The target was a DUF3830 domain-containing protein.

Target sequence: MIIDFIVDEKYICAIRIFEDVVPKTAAVFREQFPIRTKLQHATLVGDQLFAVLPLVIPMENLILTQDMVAQRREATGSVEGAVIFYSPRQVFGVTYSDDLAIEPLANSYIGEVIDGMTELKLVGEETWRKQDKFVELRIREAEAA

Starting binder sequence: GEEPISQEEYRRRLAERAKRMYRRIRKELPKGSPEYLSALANLLENIFMTDNPEEILKTMLSD

Co-folded model of the target and the binder:
Amino acid sequence: MIIDFIVDEKYICAIRIFEDVVPKTAAVFREQFPIRTKLQHATLVGDQLFAVLPLVIPMENLILTQDMVAQRREATGSVEGAVIFYSPRQVFGVTYSDDLAIEPLANSYIGEVIDGMTELKLVGEETWRKQDKFVELRIREAEAA
Amino acid sequence: GEEPISQEEYRRRLAERAKRMYRRIRKELPKGSPEYLSALANLLENIFMTDNPEEILKTMLSD
Repeated sequence: MIIDFIVDEKYICAIRIFEDVVPKTAAVFREQFPIRTKLQHATLVGDQLFAVLPLVIPMENLILTQDMVAQRREATGSVEGAVIFYSPRQVFGVTYSDDLAIEPLANSYIGEVIDGMTELKLVGEETWRKQDKFVELRIREAEAA
Repeated sequence: GEEPISQEEYRRRLAERAKRMYRRIRKELPKGSPEYLSALANLLENIFMTDNPEEILKTMLSD
């Protein structure tokens, strides 16, 4: 499953959902997307954009923030591109750079950015300055054979 | 993985992050500009989402 991350009607980046480890999350997304809502910035948490989604999603692939950060830095050198869902607050979060606070909580580690990291970083830098954007999350349709 | 950091240590780190962000706003954005006011409003919104907003504000403003 690939999700298009569209900000104010402009395609910004694509997110791959880890369907094998978050199958119930993916099923909810398949049923409920597209969703359009306010784009927010987690300024204290760090380089993370988020959207609060009106979705009840079971906790899947839970990881402590510190373990996710360590795992991604070991594998790729940065936490950027990590995508989480925090069910207690219904937060869909996308990390656009390497500054992320070590929170004493677990998130569903649901996916990663696979395209558009440069544009996502620009949106991230703008959004902590301006609270005036919408995000649309839309499942990318497979091409017909 | 290792044990999670304590709530006390996390609250301290949040206060330091708020202080750093407030310094960045004052340094990088023209005082009183629309961007300055928007960034400050967003920082305050994030602070009030915490369980210790008064402590964070005191630390942030003690600079």

All structures and binding outcomes here came from prediction, not measurement.

The first step combined R24N and E35Q, and the variant was predicted to bind more weakly than the starting design, which remained the reference. Binder Arg24, on helix 1, had formed a salt bridge with target Glu125 and rested against Trp128. The short, neutral asparagine lost the bridge and only grazed the ring. On helix 2, Gln35 gave up the glutamate's contact with target Lys130.

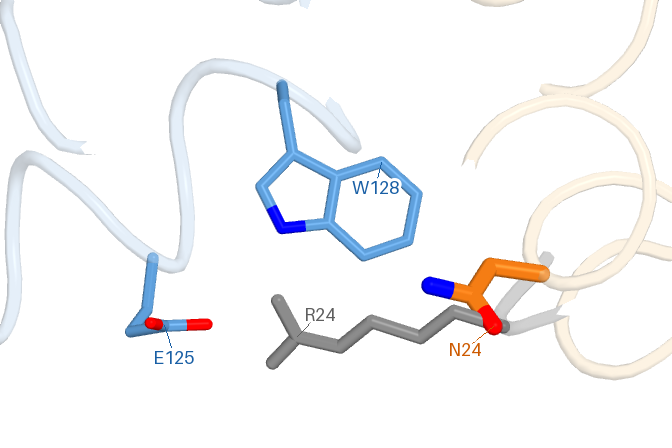
R24N beside target Glu125 and Trp128, with the old side chain gray, the new one orange and target residues blue. Throughout, dashed lines are the polar contacts of just the one model drawn; the text goes by what most predictions agree on, which may be fewer bonds.

Incorporating A39V raised the predicted affinity, and this variant became the reference. Binder Ala39, on helix 2, had touched target Trp128, whereas valine also reached Arg129. Its added methyl groups probably filled spare room there, and nearby binder residues Asn42 and Asn46 gained hydrogen bonds.

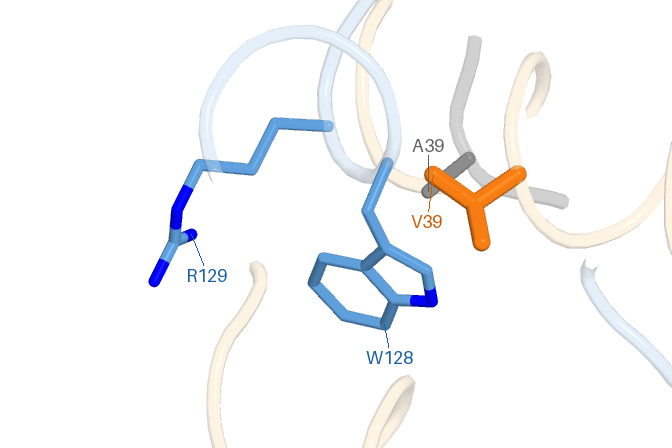
A39V with target Trp128 and Arg129.

The mutant carrying E2N, L14T, R24F and L29I was expected to bind far less avidly than the reference and was dropped. In the binder, Phe24 still lay against target Trp128 but could not pair with Glu125, while Ile29, in the loop between helices, lost leucine's hold on Trp128. Asn2 lost a backbone hydrogen bond to target Gln66, and Thr14 stayed against Leu44. No single replacement could be blamed.

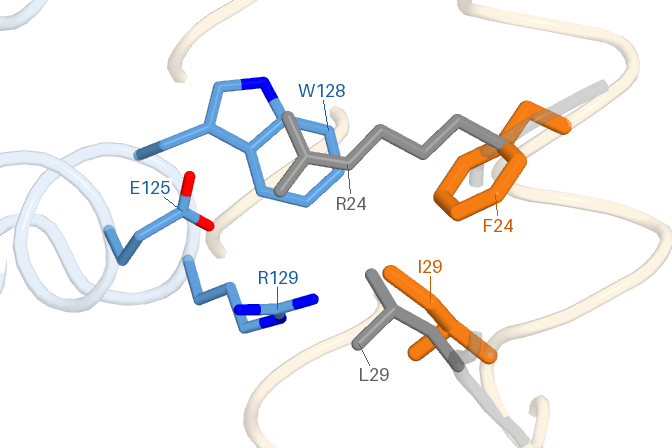
R24F and L29I near target Glu125, Trp128 and Arg129.

The E28L and I47T variant was predicted to show much weaker binding and was discarded. Binder Glu28, on helix 1, had formed a salt bridge with target Arg129, which leucine only brushed. Position 47 hardly met target Leu44 before or after, so the lost charge pair was the more visible explanation.

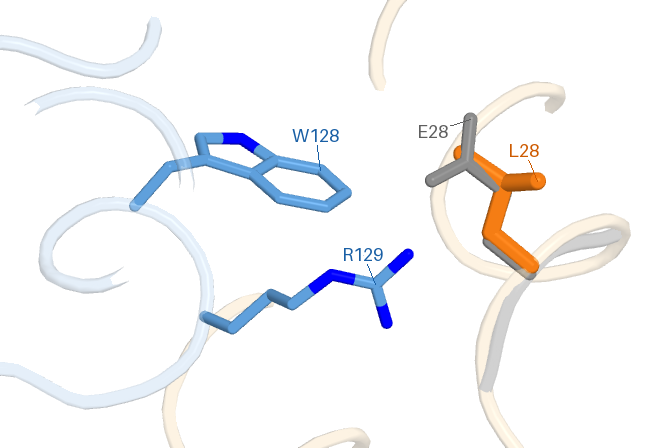
E28L beside target Trp128 and Arg129.

Introducing E2L, L14M, M21Q and M49E boosted the computed affinity, and all four entered the reference. On binder helix 1, Gln21 turned methionine's marginal contacts into packing against target Thr43 and a hydrogen bond to Trp128, while Met14 kept the contact with Leu44. Leu2 moved its backbone hydrogen bond from target Gln66 to Asp67, and Glu49 found no steady partner in this model. The glutamine amide was a plausible contributor, but was never tested alone.

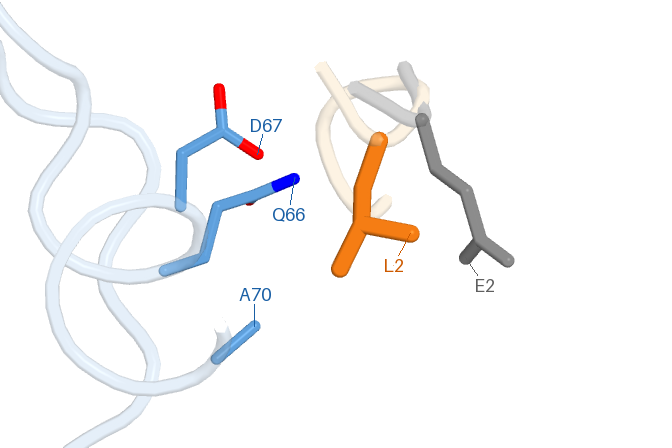
E2L near target Gln66, Asp67 and Ala70.

The next mutant, with L2K, R13I, L29G and N46W, was expected to bind far less avidly and was set aside. Binder Asn46, on helix 2, had hydrogen-bonded to the backbone of target Thr43 and Leu44, and tryptophan retained only packing against Leu44. Gly29 lacked the side chain that had covered target Trp128 and Arg129. Lys2 kept its backbone bond and Ile13 gained contact with target Ile102, apparently without making up for these losses.

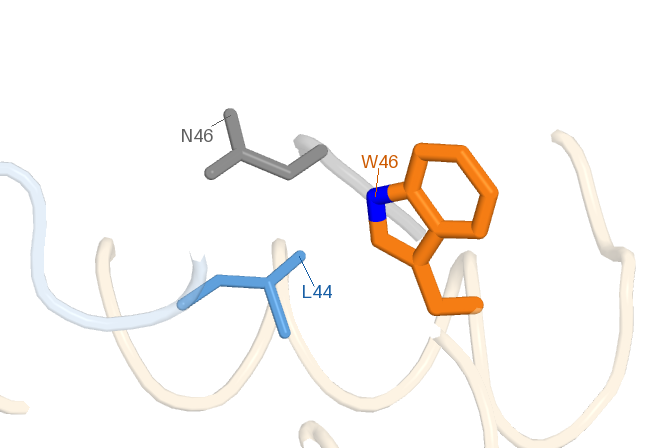
N46W at target Leu44, with the old binder laid onto the new pose.

The V39L variant was predicted to bind much more weakly, so valine stayed. Leucine met the same target residues, Trp128 and Arg129, but binder Asn42 and Asn46 lost hydrogen bonds and Glu35 lost a salt bridge to Arg129. The longer side chain probably displaced helix 2 a little. Taken with the alanine result, this suggested a space that fitted valine closely.

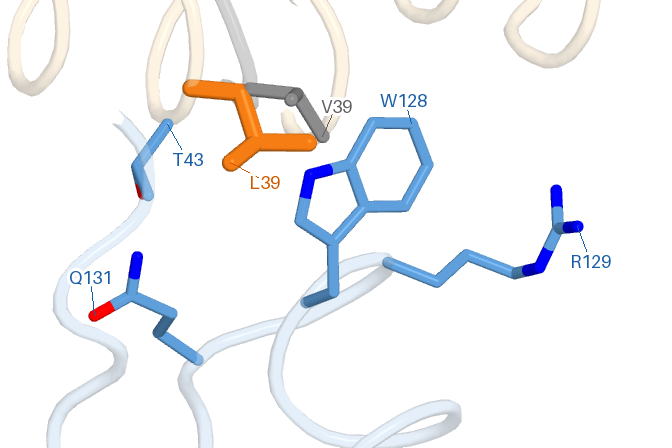
V39L among target Thr43, Trp128, Arg129 and Gln131.

Incorporating R24K and L43Y left the predicted affinity about the same, and the reference stood. Binder Lys24 remained against target Trp128 but lost the bridge to Glu125. On helix 2, Tyr43 kept leucine's contacts with target Thr43 and Leu44 and added packing and a hydrogen bond with Trp128, while binder Gln21 switched to the target backbone. Gains and losses may have cancelled.

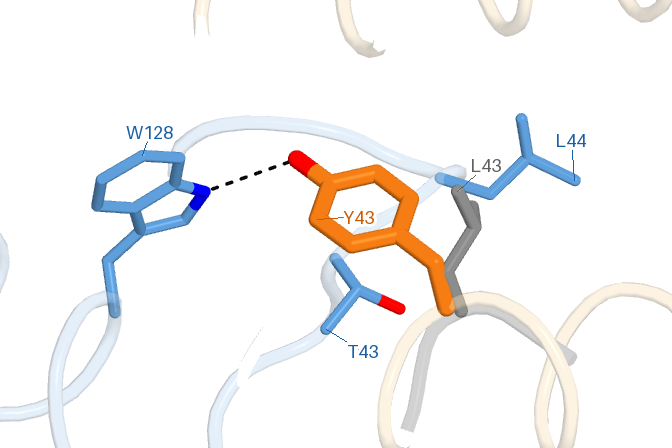
L43Y with target Thr43, Leu44 and Trp128.

The mutant bearing G1D, M14K, N46H and I47L was expected to bind less avidly and was not retained. Binder His46 exchanged asparagine's bonds to the backbone of target Thr43 and Leu44 for a bond to that of His41, and touched Ala42, Leu44 and Phe50. Lys14 put a charged side chain against hydrophobic target Leu44, and Asp1 brought an acid near Asp67, while Leu47 remained peripheral. Any of these might have contributed.

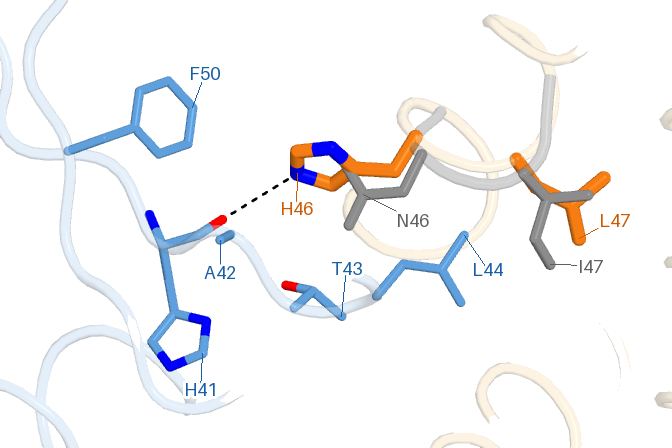
N46H and I47L near target His41, Ala42, Thr43, Leu44 and Phe50.

The L2E, M14Y, N46Q and P53A variant showed predicted binding roughly on par with the reference, which was kept. Binder Gln46 preserved the bonds to the backbone of target Thr43 and Leu44 and added another to His41, suggesting that an amide suited this loop. Tyr14 extended its packing and hydrogen-bonded to target Glu103. However, Glu2 lost its backbone bond and placed a like charge beside target Asp67. Position 53 stayed clear of the interface.

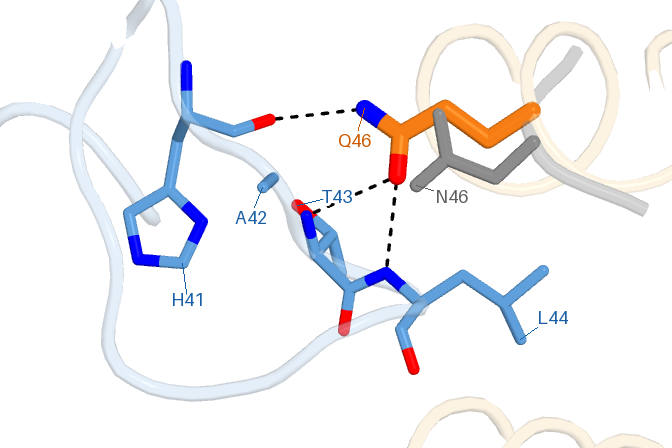
N46Q along target His41, Ala42, Thr43 and Leu44.

Introducing E3V, Y10R, R17K and E35R sharply reduced the computed affinity, and the set was rejected. Binder Arg17, on helix 1, had bonded to the backbone of target Leu44 and Val45 and paired with Asp99, whereas lysine paired with Glu103 instead. Arg10 lost tyrosine's contacts with target Glu103 and Pro104, Val3 lost a backbone bond to Gln66, and Arg35 abandoned the bridge to Arg129 for backbone bonds elsewhere. The whole binder shifted, obscuring the individual effects.

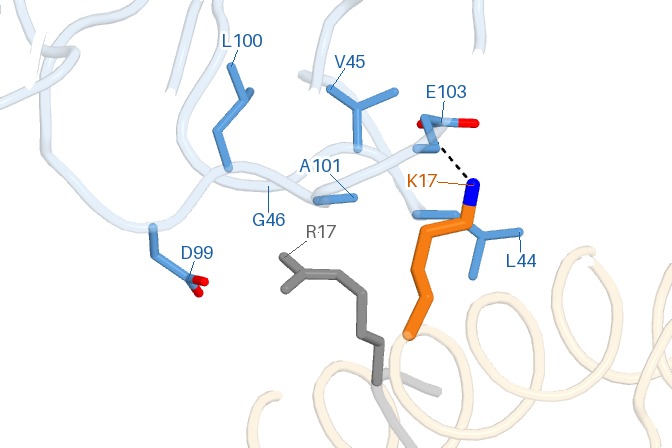
R17K near target Leu44, Val45, Asp99, Ala101 and Glu103.

The R17V mutant was expected to bind far less avidly, so arginine was retained. Valine touched target Leu44 but supplied neither the backbone hydrogen bonds nor the salt bridge to Asp99. Made alone, this replacement singled out binder Arg17, whose long reach and guanidinium group probably allowed it to join two target loops.

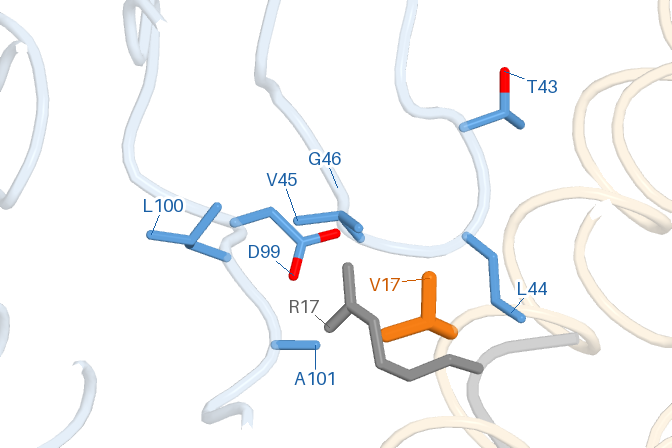
R17V near target Leu44, Val45, Asp99 and Ala101.

The L29N and E35D variant was predicted to show much weaker binding and went no further. Binder Asn29 hydrogen-bonded to target Arg129 but gave up leucine's packing against that residue and Trp128. The shorter Asp35 touched Arg129 without forming glutamate's salt bridge. The new polar bond seemed a poor exchange for these interactions.

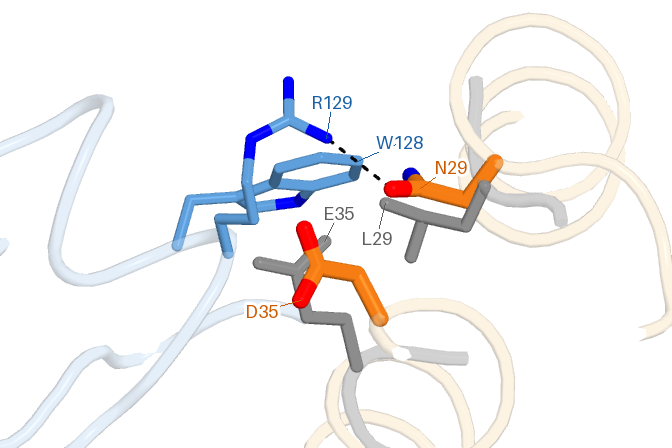
L29N and E35D beside target Trp128 and Arg129.

Incorporating L2H, E3V, I5S and R24E greatly lowered the predicted affinity, leaving the reference in place. The variant could not be positioned reliably, so its contacts were unknown. The first three replacements altered the binder's N-terminal loop, which had bonded through its backbone to target Gln66 and Asp67 and touched Ile102. R24E reversed the charge facing target Glu125, a likely source of repulsion.

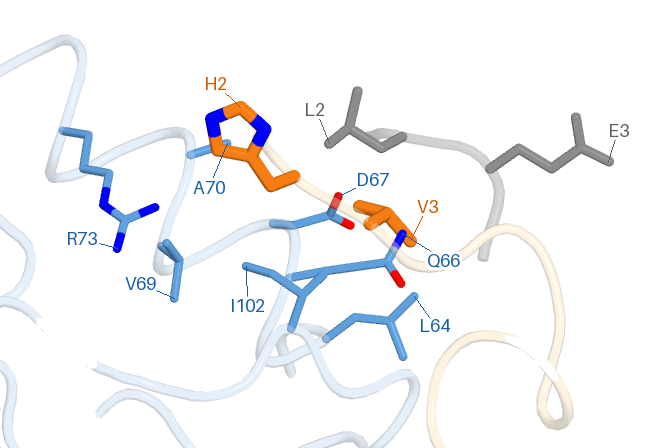
L2H and E3V near target Leu64, Gln66 and Asp67, with the variant laid onto the earlier design's pose.

The G1S and R13Q mutant was expected to bind more avidly and became the reference. Binder Arg13, on helix 1, had only skimmed target Ile102, whereas glutamine settled against Ala101 and Ile102 and hydrogen-bonded to the Ile102 backbone. Ser1 remained as peripheral as glycine had been. Gln13 was therefore the likelier cause, although it was not isolated.

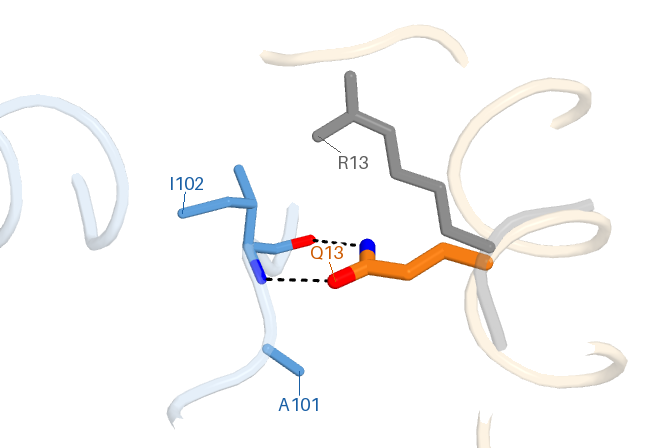
R13Q with target Ala101 and Ile102.

The variant with E3Q, I5R, M14P and E35D was predicted to bind more weakly and was dropped. Binder Gln3 and Arg5 lost backbone bonds to target Gln66, and Arg5 also lost isoleucine's packing against Ile102 and Pro104. Pro14 scarcely reached target Leu44 and may have distorted helix 1. Asp35 gained a salt bridge to target Lys130, apparently too little to compensate.

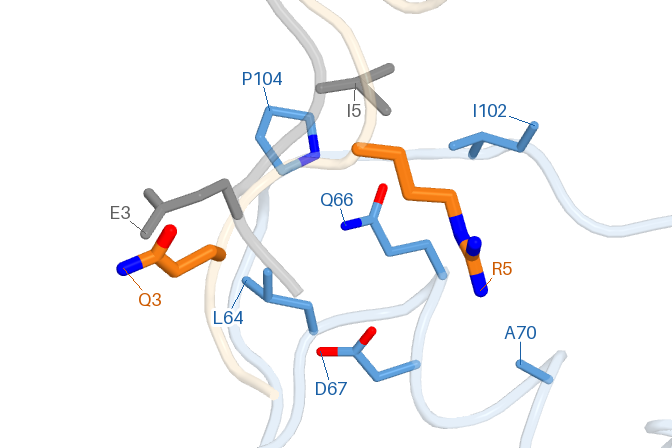
I5R and E3Q near target Gln66, Asp67, Ile102 and Pro104.

Introducing T50Y did not appreciably alter the predicted affinity, and the reference was unchanged. In the binder loop after helix 2, tyrosine made fuller contact with target Leu44 than threonine had and hydrogen-bonded to Glu103. The contacts did not explain why this brought no gain.

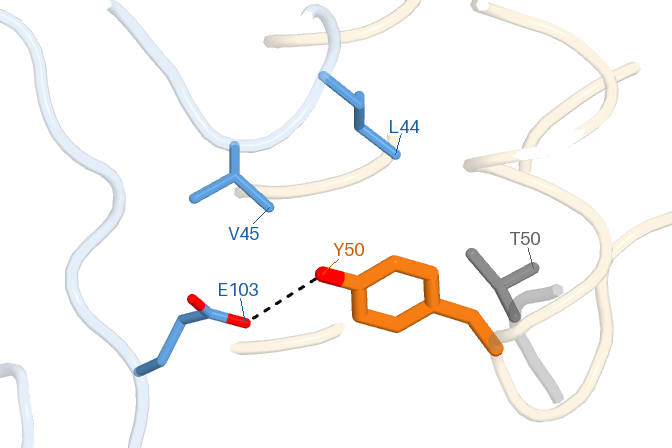
T50Y near target Leu44, Val45 and Glu103.

The best design carried G1S, E2L, R13Q, L14M, M21Q, A39V and M49E. It was predicted to bind far more strongly than the starting design, with a confidently modelled interface in which binder Glu49 now paired with target Arg89.

Final binder sequence: SLEPISQEEYRRQMAERAKRQYRRIRKELPKGSPEYLSVLANLLENIFETDNPEEILKTMLSD

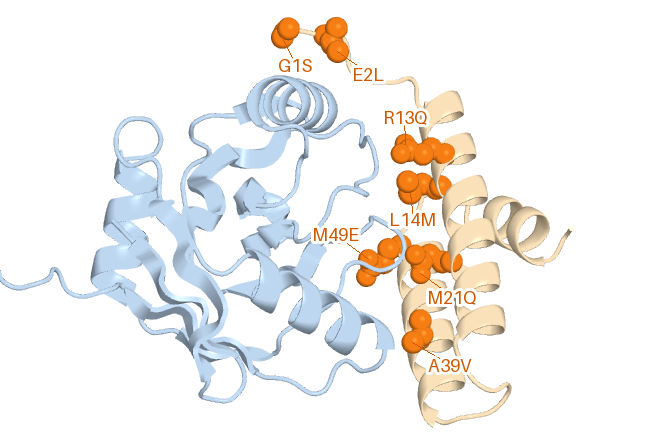
The final complex, with the target pale blue, the binder pale orange and side chains that differ from the start as orange spheres.

The predictions favored a binder that met the target's loops with well-placed hydrogen-bonding groups. The clearest requirement was binder Arg17, linking the backbone of target Leu44 and Val45 to Asp99. The better designs also carried glutamine at binder positions 13 and 21 and an amide at 46. Around target Trp128, the predictions preferred valine at binder position 39 and leucine at 29, flanked by Arg24 facing target Glu125 and Glu28 facing Arg129. Binder Ile5 and Tyr10 covered the target's Ile102 to Pro104 stretch, while the N-terminal backbone held Gln66 and Asp67.

The predictions disfavored valine at binder position 17 and leucine at 39. Less certainly, because other replacements accompanied them, they argued against removing the charges at 24 and 28, replacing Leu29, putting a ring at 46 or disturbing Ile5 and Tyr10.